# Nanobody swaps against a YCII-related domain-containing protein

The target is a YCII-related domain-containing protein from Hyphomicrobiales.

Target sequence: MLIVRLAYNAPGKENERAQNLAAHSAHLRSGMAKLLQSGPIYAADGERVGALIVFDAQDFAEVEAFSAADPFVSSGVYNEVRLMRWEKTIG

Starting nanobody, numbered sequentially: QVQLVESGGGLVQAGGSLRLSCAASGYTSSIKIVGWYRQAPGKERELVAGIVLSSGVAYYADSVKGRFTISRDNAKNTVYLQMNSLKPEDTAVYYCAALLYGSIRFSYWGQGTQVTVSS

The two are predicted to dock like this:
């Protein structure tokens, strides 16, 4: 099934982001989950507010495990995570 | 309110096998997912396997797929990691960790158990 993760940045976590960027990138490439699309998201004013990932996953728990192990989640760079099933109708 | 204790680490030759155990105690009904992490010297901790305790569904990183098997025995509140075809690259401290219902991050950690794979 297709599952979307929206993850939102915590304020004031620039140091944690820098410290965890390499580990975060490695986690996304680990094969622990199958990522179809991944990228940053921005507010209307151009502020980078988080990231979106589209997964091809067996169930929500697979994405929950992957997200809980994300160095940006564990370090607090992201302080909010939303998971939703997504149905692709165009594209 | 959840305690995790790892065991089963040791020294093994490349190609060998080890079985790690993660014994849980305390409020074990609050645990949704148990993960096995590893951390090699000078490297970041990485999740290599996870299991949903209610269903037994398991997930693996590419680096261990086909070699490692995670399993659970809910009656014993224990999760296992069977590690086969071990490589020197698998040398690390292995930690189990618990993700509770309602949590977005793994919040409870064991002390770690050393696995050393000699060439």
């Amino acid at each position: 099934m297709l599952i979307v993760r929206l993850a939102y940045n915590a304020p004031g976590k620039e140091n944690e982001r820098a410290q965890n960027l390499a580990a975060h990138s490695a986690h996304l490439r680990s094969g622990m989950a199958k990522l179809l699309q991944s990228g940053p998201i921005y507010a209307a004013d151009g502020e980078r507010v988080g990231a979106l990932i589209v997964f091809d996953a067996q169930d929500f728990a697979e994405v929950e495990a992957f997200s809980a192990a994300d160095p940006f989640v564990s370090s607090g760079v992201y302080n909010e995570v939303r998971l939703m099933r997504w149905e692709k109708t165009i594209g | 309110q959840v305690q995790l204790v790892e065991s089963g680490g040791g020294l093994v030759q490349a190609g060998g096998s080890l079985r790690l155990s993660c014994a849980a105690s305390g409020y074990t009904s609050s645990i949704k997912i148990v993960g096995w992490y590893r951390q090699a010297p000078g490297k970041e901790r990485e999740l290599v396997a996870g299991i949903v305790l209610s269903s037994g569904v398991a997930y693996y990183a590419d680096s261990v797929k086909g070699r490692f098997t995670i399993s659970r025995d809910n009656a014993k509140n224990t999760v296992y990691l069977q590690m086969n075809s071990l490589k020197p690259e698998d040398t690390a401290v292995y930690y189990c960790a618990a993700l509770l219902y309602g949590s977005i991050r793994f919040s409870y950690w064991g002390q770690g158990t050393q696995v050393t794979v000699s060439s």

All structures and binding effects described here are computed rather than measured.

## Trial 1: I104R

It seems that I104R, placed in the starting design, is strongly unfavorable to predicted binding. In CDR3, binder I104 rests against target V73 and V81. Arginine brings a charge to this nonpolar patch, but the variant yields no reliable complex, so the cause is unclear.

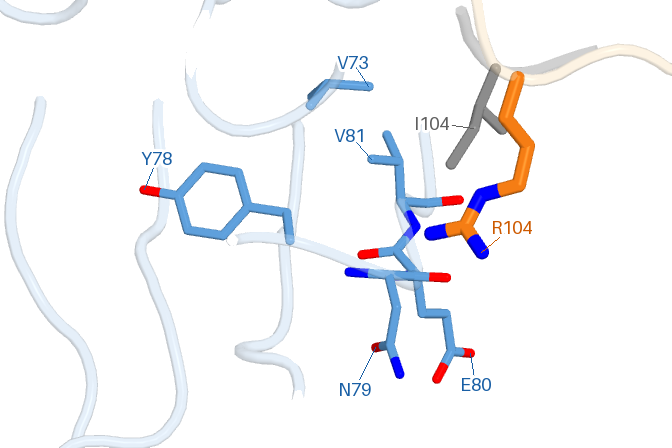
I104R overlaid on the earlier pose near target V73 and V81, with the old side chain gray, the new orange and target residues blue. Dashes in these pictures mark polar contacts in a single prediction; the text counts only contacts that most of the models share.

## Trial 2: R105L

R105L likely disfavors complex formation by a wide margin. Binder R105 touches target S74 and hydrogen-bonds to the backbone of target V73. Leucine's side chain cannot hydrogen-bond, though with no dependable pose, contacts cannot establish the cause.

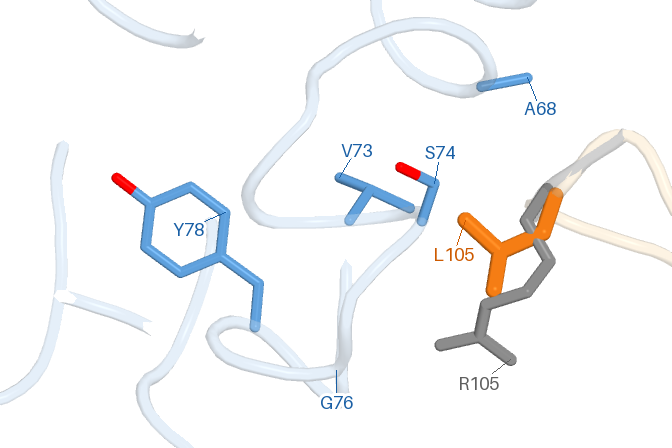
R105L overlaid on the earlier pose, near target V73 and S74.

## Trial 3: I104R and S107D

For the I104R/S107D variant, the predicted affinity declines sharply. Binder S107 has no stable target contact, and the variant cannot be placed reliably. The nearby aspartate does not rescue I104R.

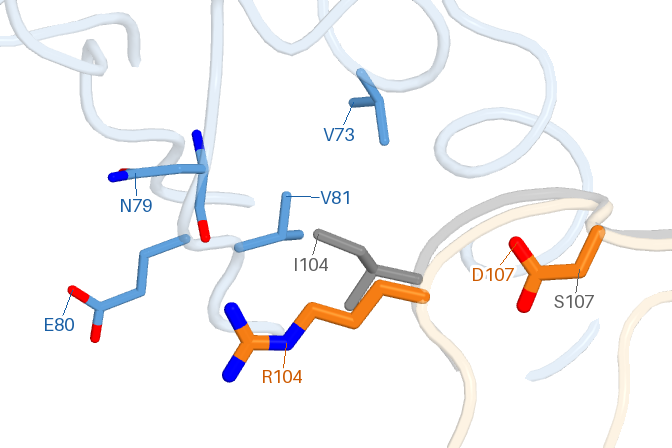
I104R/S107D overlaid on the earlier pose, near target V73 and V81.

## Trial 4: Y59G and F106Y

What Y59G with F106Y does is greatly reduce predicted binding. In CDR2, binder Y59 hydrogen-bonds to target D59 and the E62 backbone and lies against target A61 and E62. Binder F106 covers target A68 and A69. Losing one ring and making the other more polar could both be costly, and no credible pose emerges.

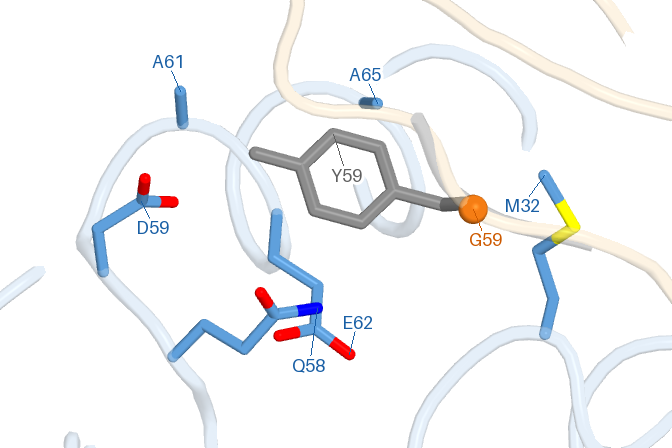
Y59G overlaid on the earlier pose, near target D59, A61 and E62.

## Trial 5: V57R and I104R

V57R with I104R is a predicted winner for binding the target. Binder V57 only grazes target Q58 and D59, whereas R57 reaches further, hydrogen-bonding to and resting on Q58 and forming a salt bridge with D59. Binder R104 keeps the contacts with target V73 and V81, presumably through its hydrocarbon stem, while binder R105 loses its bond to V73.

Since I104R alone fares badly, V57R appears to make the difference. Both swaps enter the running best.

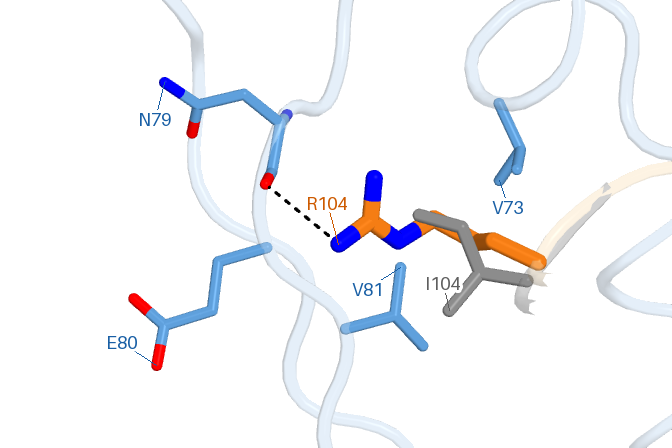
I104R near target V73, N79 and V81.

## Trial 6: Y59F and R105F

It seems that Y59F with R105F is inconsequential for predicted binding, and neither is kept. Binder F59 gives up tyrosine's hydrogen bonds but lies against target E62 and A65. Binder F105 trades a bond to the target S74 backbone for contact with target A68, V73 and S74. Binder R57 gains a salt bridge with target E62, so the gains may offset the losses.

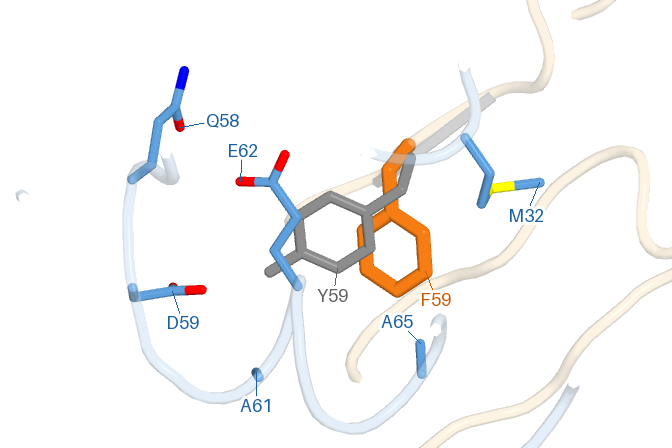
Y59F near target D59, E62 and A65.

## Trial 7: V52S

V52S likely favors complex formation and joins the running best. Valine and serine at this CDR2 position both merely brush target A61. Elsewhere, binder K32 and I33 gain packing against target E64, and the binder A58 backbone hydrogen-bonds to target Q58, although R57 no longer rests on Q58. The smaller side chain may let neighboring loops settle closer.

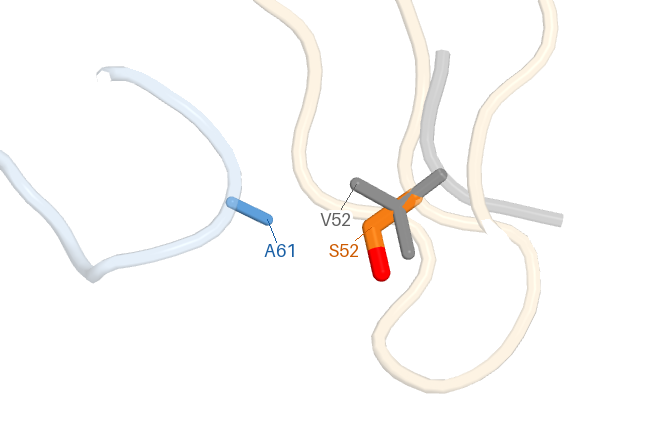
V52S beside target A61.

## Trial 8: R57H and Y59T

For the R57H/Y59T variant, the predicted affinity declines. Binder H57, probably uncharged, replaces the salt bridge to target D59 with a hydrogen bond. Binder T59 touches only target E62, where tyrosine spans Q58, D59, A61 and E62. The bond between binder A58 and target Q58 also goes, suggesting a looser CDR2 grip.

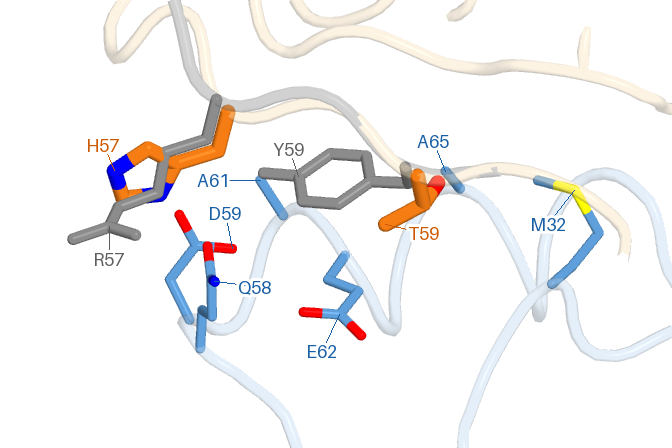
R57H and Y59T near target Q58, D59 and E62.

## Trial 9: Y59F and F106Y

What Y59F with F106Y does is sharply reduce predicted binding, leaving no trustworthy pose. Binder position 59 loses a hydroxyl, while position 106 gains one against target A65, A68 and A69. Y59F is tolerated in trial 6, so suspicion falls on F106Y, although the backgrounds differ.

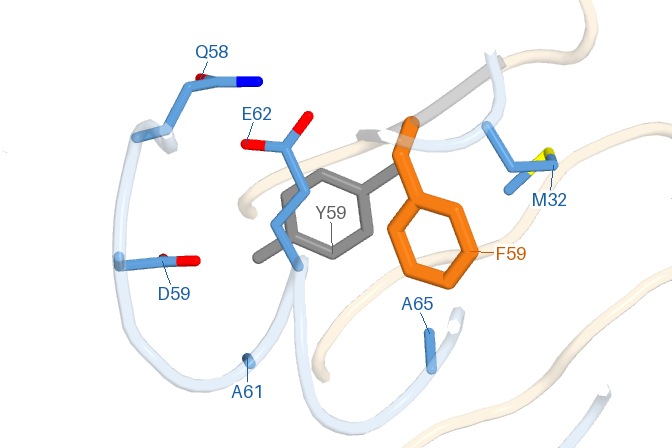
Y59F overlaid on the earlier pose, near target D59 and E62.

## Trial 10: R57K and R104N

R57K with R104N is predicted to be neutral for binding the target, and is not kept. Binder K57 loses the salt bridge to target D59. Binder N104 gives up arginine's packing on target V73 and V81 and its bond to the N79 backbone, only skimming S67, A68 and V73. Binder R105 regains its bond to target V73, but the contacts do not fully explain why these losses cost so little.

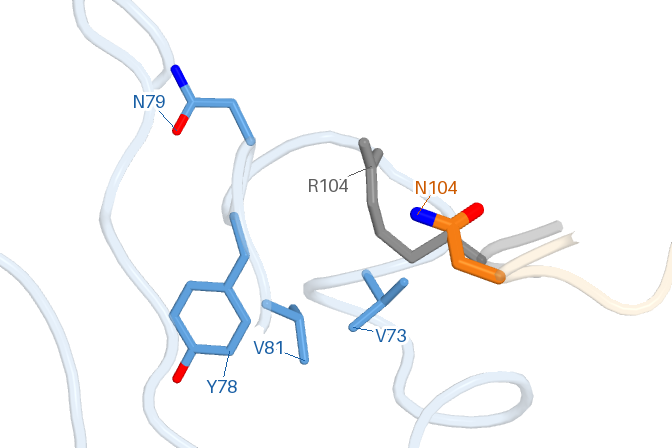
R104N near target V73, N79 and V81.

## Trial 11: I33Y

It seems that I33Y, placed in the running best, is highly unfavorable to predicted binding. In CDR1, binder I33 fits against target A61, E64 and A65. Tyrosine instead meets E64, A65 and A68, and the pose shifts. Binder Y59 gains target M32, but binder Y37, E44 and A58 lose target A69, A23 and Q58, respectively. The ring is probably too bulky for this stretch of helix.

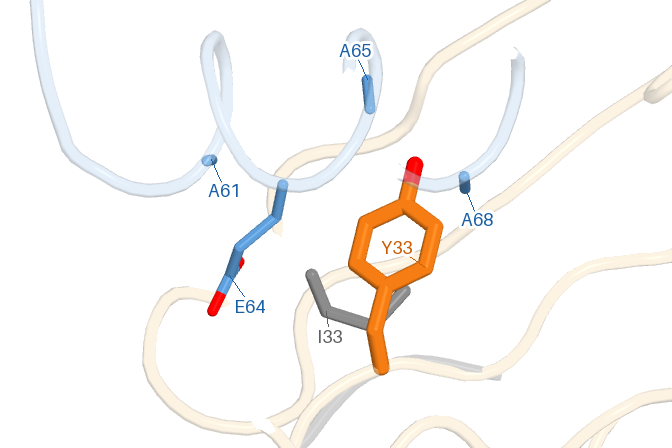
I33Y near target A61, E64, A65 and A68, with the old binder overlaid on the new pose.

## Trial 12: I33N and F106Y

I33N with F106Y likely disfavors complex formation strongly. Binder N33 hardly reaches target A61 and A65, and binder Y106 keeps target A68 and A69 but loses A65. Binder R57 regains packing on target Q58, while binder K32, Y37 and A58 each lose a contact. Both swaps put polar groups against alanine methyls, which offer no hydrogen bonds in return, so either could be responsible.

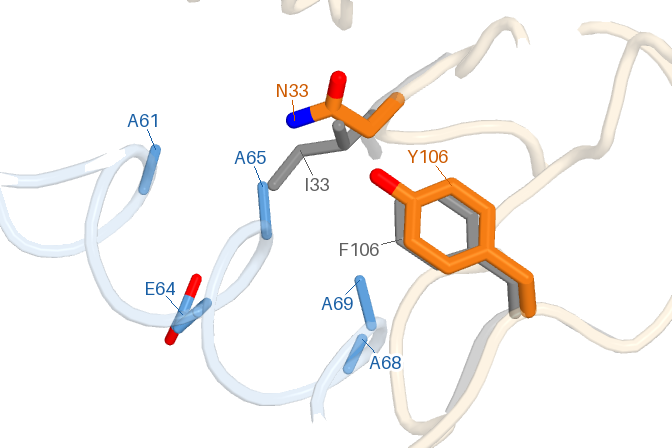
I33N and F106Y near target A61, A65, A68 and A69.

## Trial 13: I33R and S52G

For the I33R/S52G variant, the predicted affinity falls steeply, and no convincing complex forms. Arginine at binder position 33 could in principle pair with target E64, but it is long and charged for a site flanked by target A61 and A65. Glycine at position 52 may also loosen CDR2.

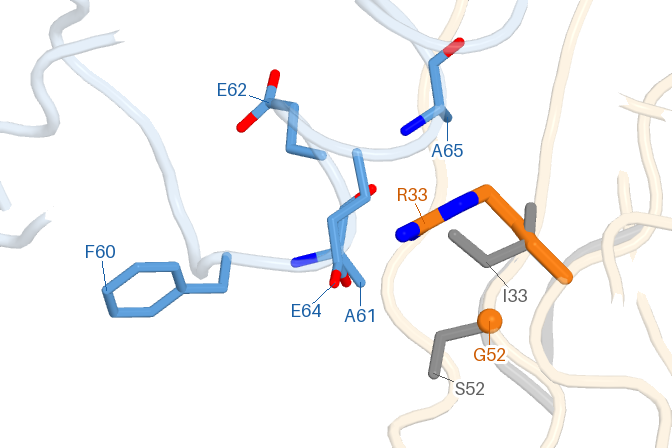
I33R/S52G overlaid on the earlier pose, near target A61, E64 and A65.

## Trial 14: S52F and R105L

What S52F with R105L does is greatly reduce predicted binding. Phenylalanine may crowd the space by target A61, and leucine removes binder R105's bond to the target S74 backbone. The pose is uncertain, and R105L alone is damaging in trial 2, so S52F cannot be judged separately.

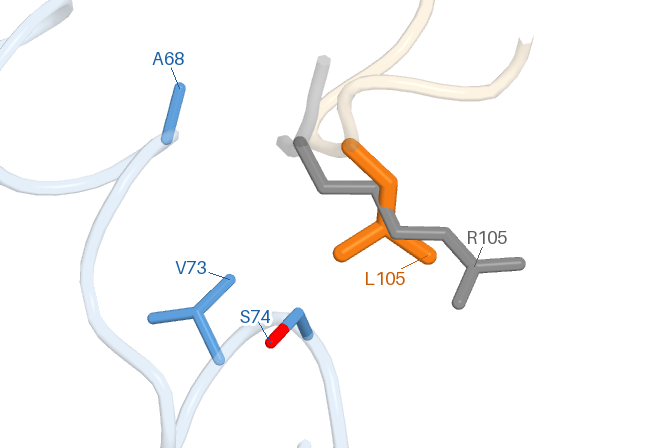
R105L near target A68, V73 and S74.

## Trial 15: Y59R and L99V

Y59R with L99V is a heavy predicted loser for binding the target. Binder R59 forms a salt bridge with target E62 but abandons Q58, D59 and A61. In CDR3, binder L99 lies against target E64 and A68, while the shorter valine scarcely reaches A68. Binder K32, I33 and Y37 also lose packing, though R57 gains some. The new charge pair apparently cannot repay the lost fit.

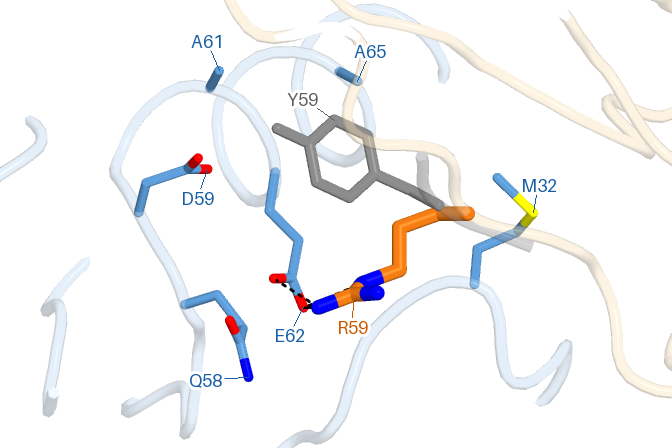
Y59R near target D59, A61 and E62.

## Trial 16: Y59N and R105K

It seems that Y59N with R105K is unfavorable to predicted binding. Binder N59 touches and hydrogen-bonds to target E62 alone, and binder K105 still touches target S74 but no longer bonds to its backbone. Binder A58 loses its bond to target Q58. As in trial 8, a small polar residue appears a poor substitute for the ring.

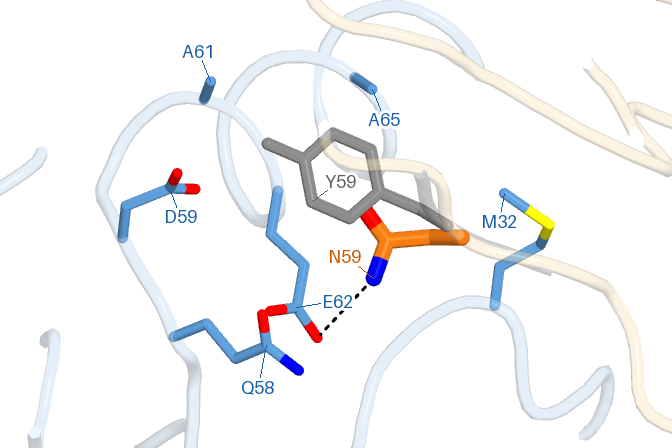
Y59N near target Q58, D59 and E62.

## Trial 17: S52A

S52A likely leaves complex formation unaffected, and serine stays. Alanine also only brushes target A61, and the sole loss is binder D62's packing against target S30. This suggests that small size matters more here than the hydroxyl.

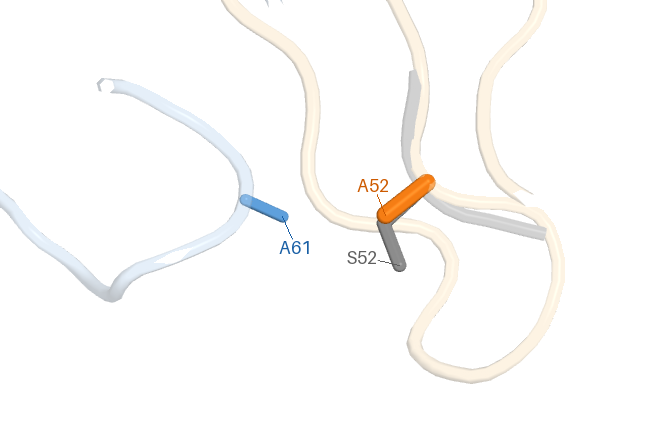
S52A beside target A61.

## Trial 18: S52G and F106Y

For the S52G/F106Y variant, the predicted affinity drops sharply, with no reliable placement. Glycine may make CDR2 too flexible, and tyrosine again brings a hydroxyl toward target A65, A68 and A69. Each swap has appeared only in poorly faring pairs, so neither is isolated.

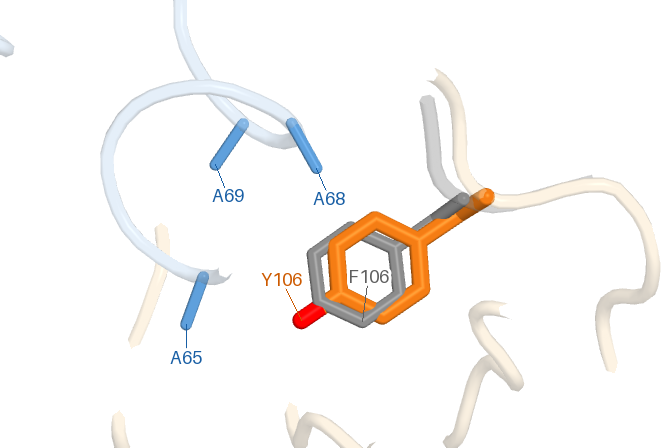
F106Y overlaid on the earlier pose, near target A65, A68 and A69.

## Trial 19: S52V and L99G

What S52V with L99G does is greatly reduce predicted binding. Glycine removes the binder side chain lying against target E64 and A68, and no dependable pose remains. S52V merely restores the trial 5 design, which does form a modelled complex, so the missing leucine is probably the main cause.

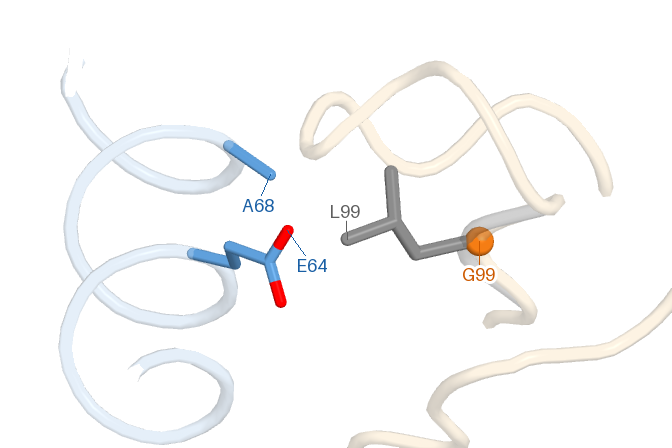
L99G overlaid on the earlier pose, near target E64 and A68.

## The final design

The best design overall comes from trial 7 and carries V52S, V57R and I104R. It is predicted to bind far better than the start, with a confidently modelled interface.

Final sequence: QVQLVESGGGLVQAGGSLRLSCAASGYTSSIKIVGWYRQAPGKERELVAGISLSSGRAYYADSVKGRFTISRDNAKNTVYLQMNSLKPEDTAVYYCAALLYGSRRFSYWGQGTQVTVSS

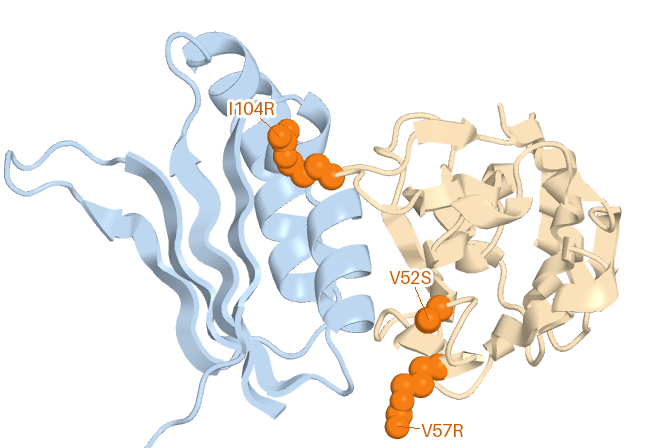
The final complex, with the target pale blue, the binder pale orange and side chains differing from the start as orange spheres.

## What this target wants from a binder

The predictions favor close nonpolar packing along the target helix bearing A61, A65, A68 and A69, supplied by binder I33, L99 and F106. Binder K32 adds a salt bridge to target E64, and framework Y37 and L47 cover target A69, with L47 also on M32.

In binder CDR2, they favor serine or alanine at 52, arginine at 57 facing target D59, and an aromatic ring at 59. Binder position 104 accepts arginine alongside R57, and the R57K/R104N pair is also tolerated. Position 105 suits arginine, or phenylalanine when paired with Y59F.

The predictions argue against tyrosine at binder position 33, leucine at 105 and shortening L99. On evidence from paired swaps only, they also discourage polar residues at 33, glycine or phenylalanine at 52, nonaromatic residues at 59 and tyrosine at 106.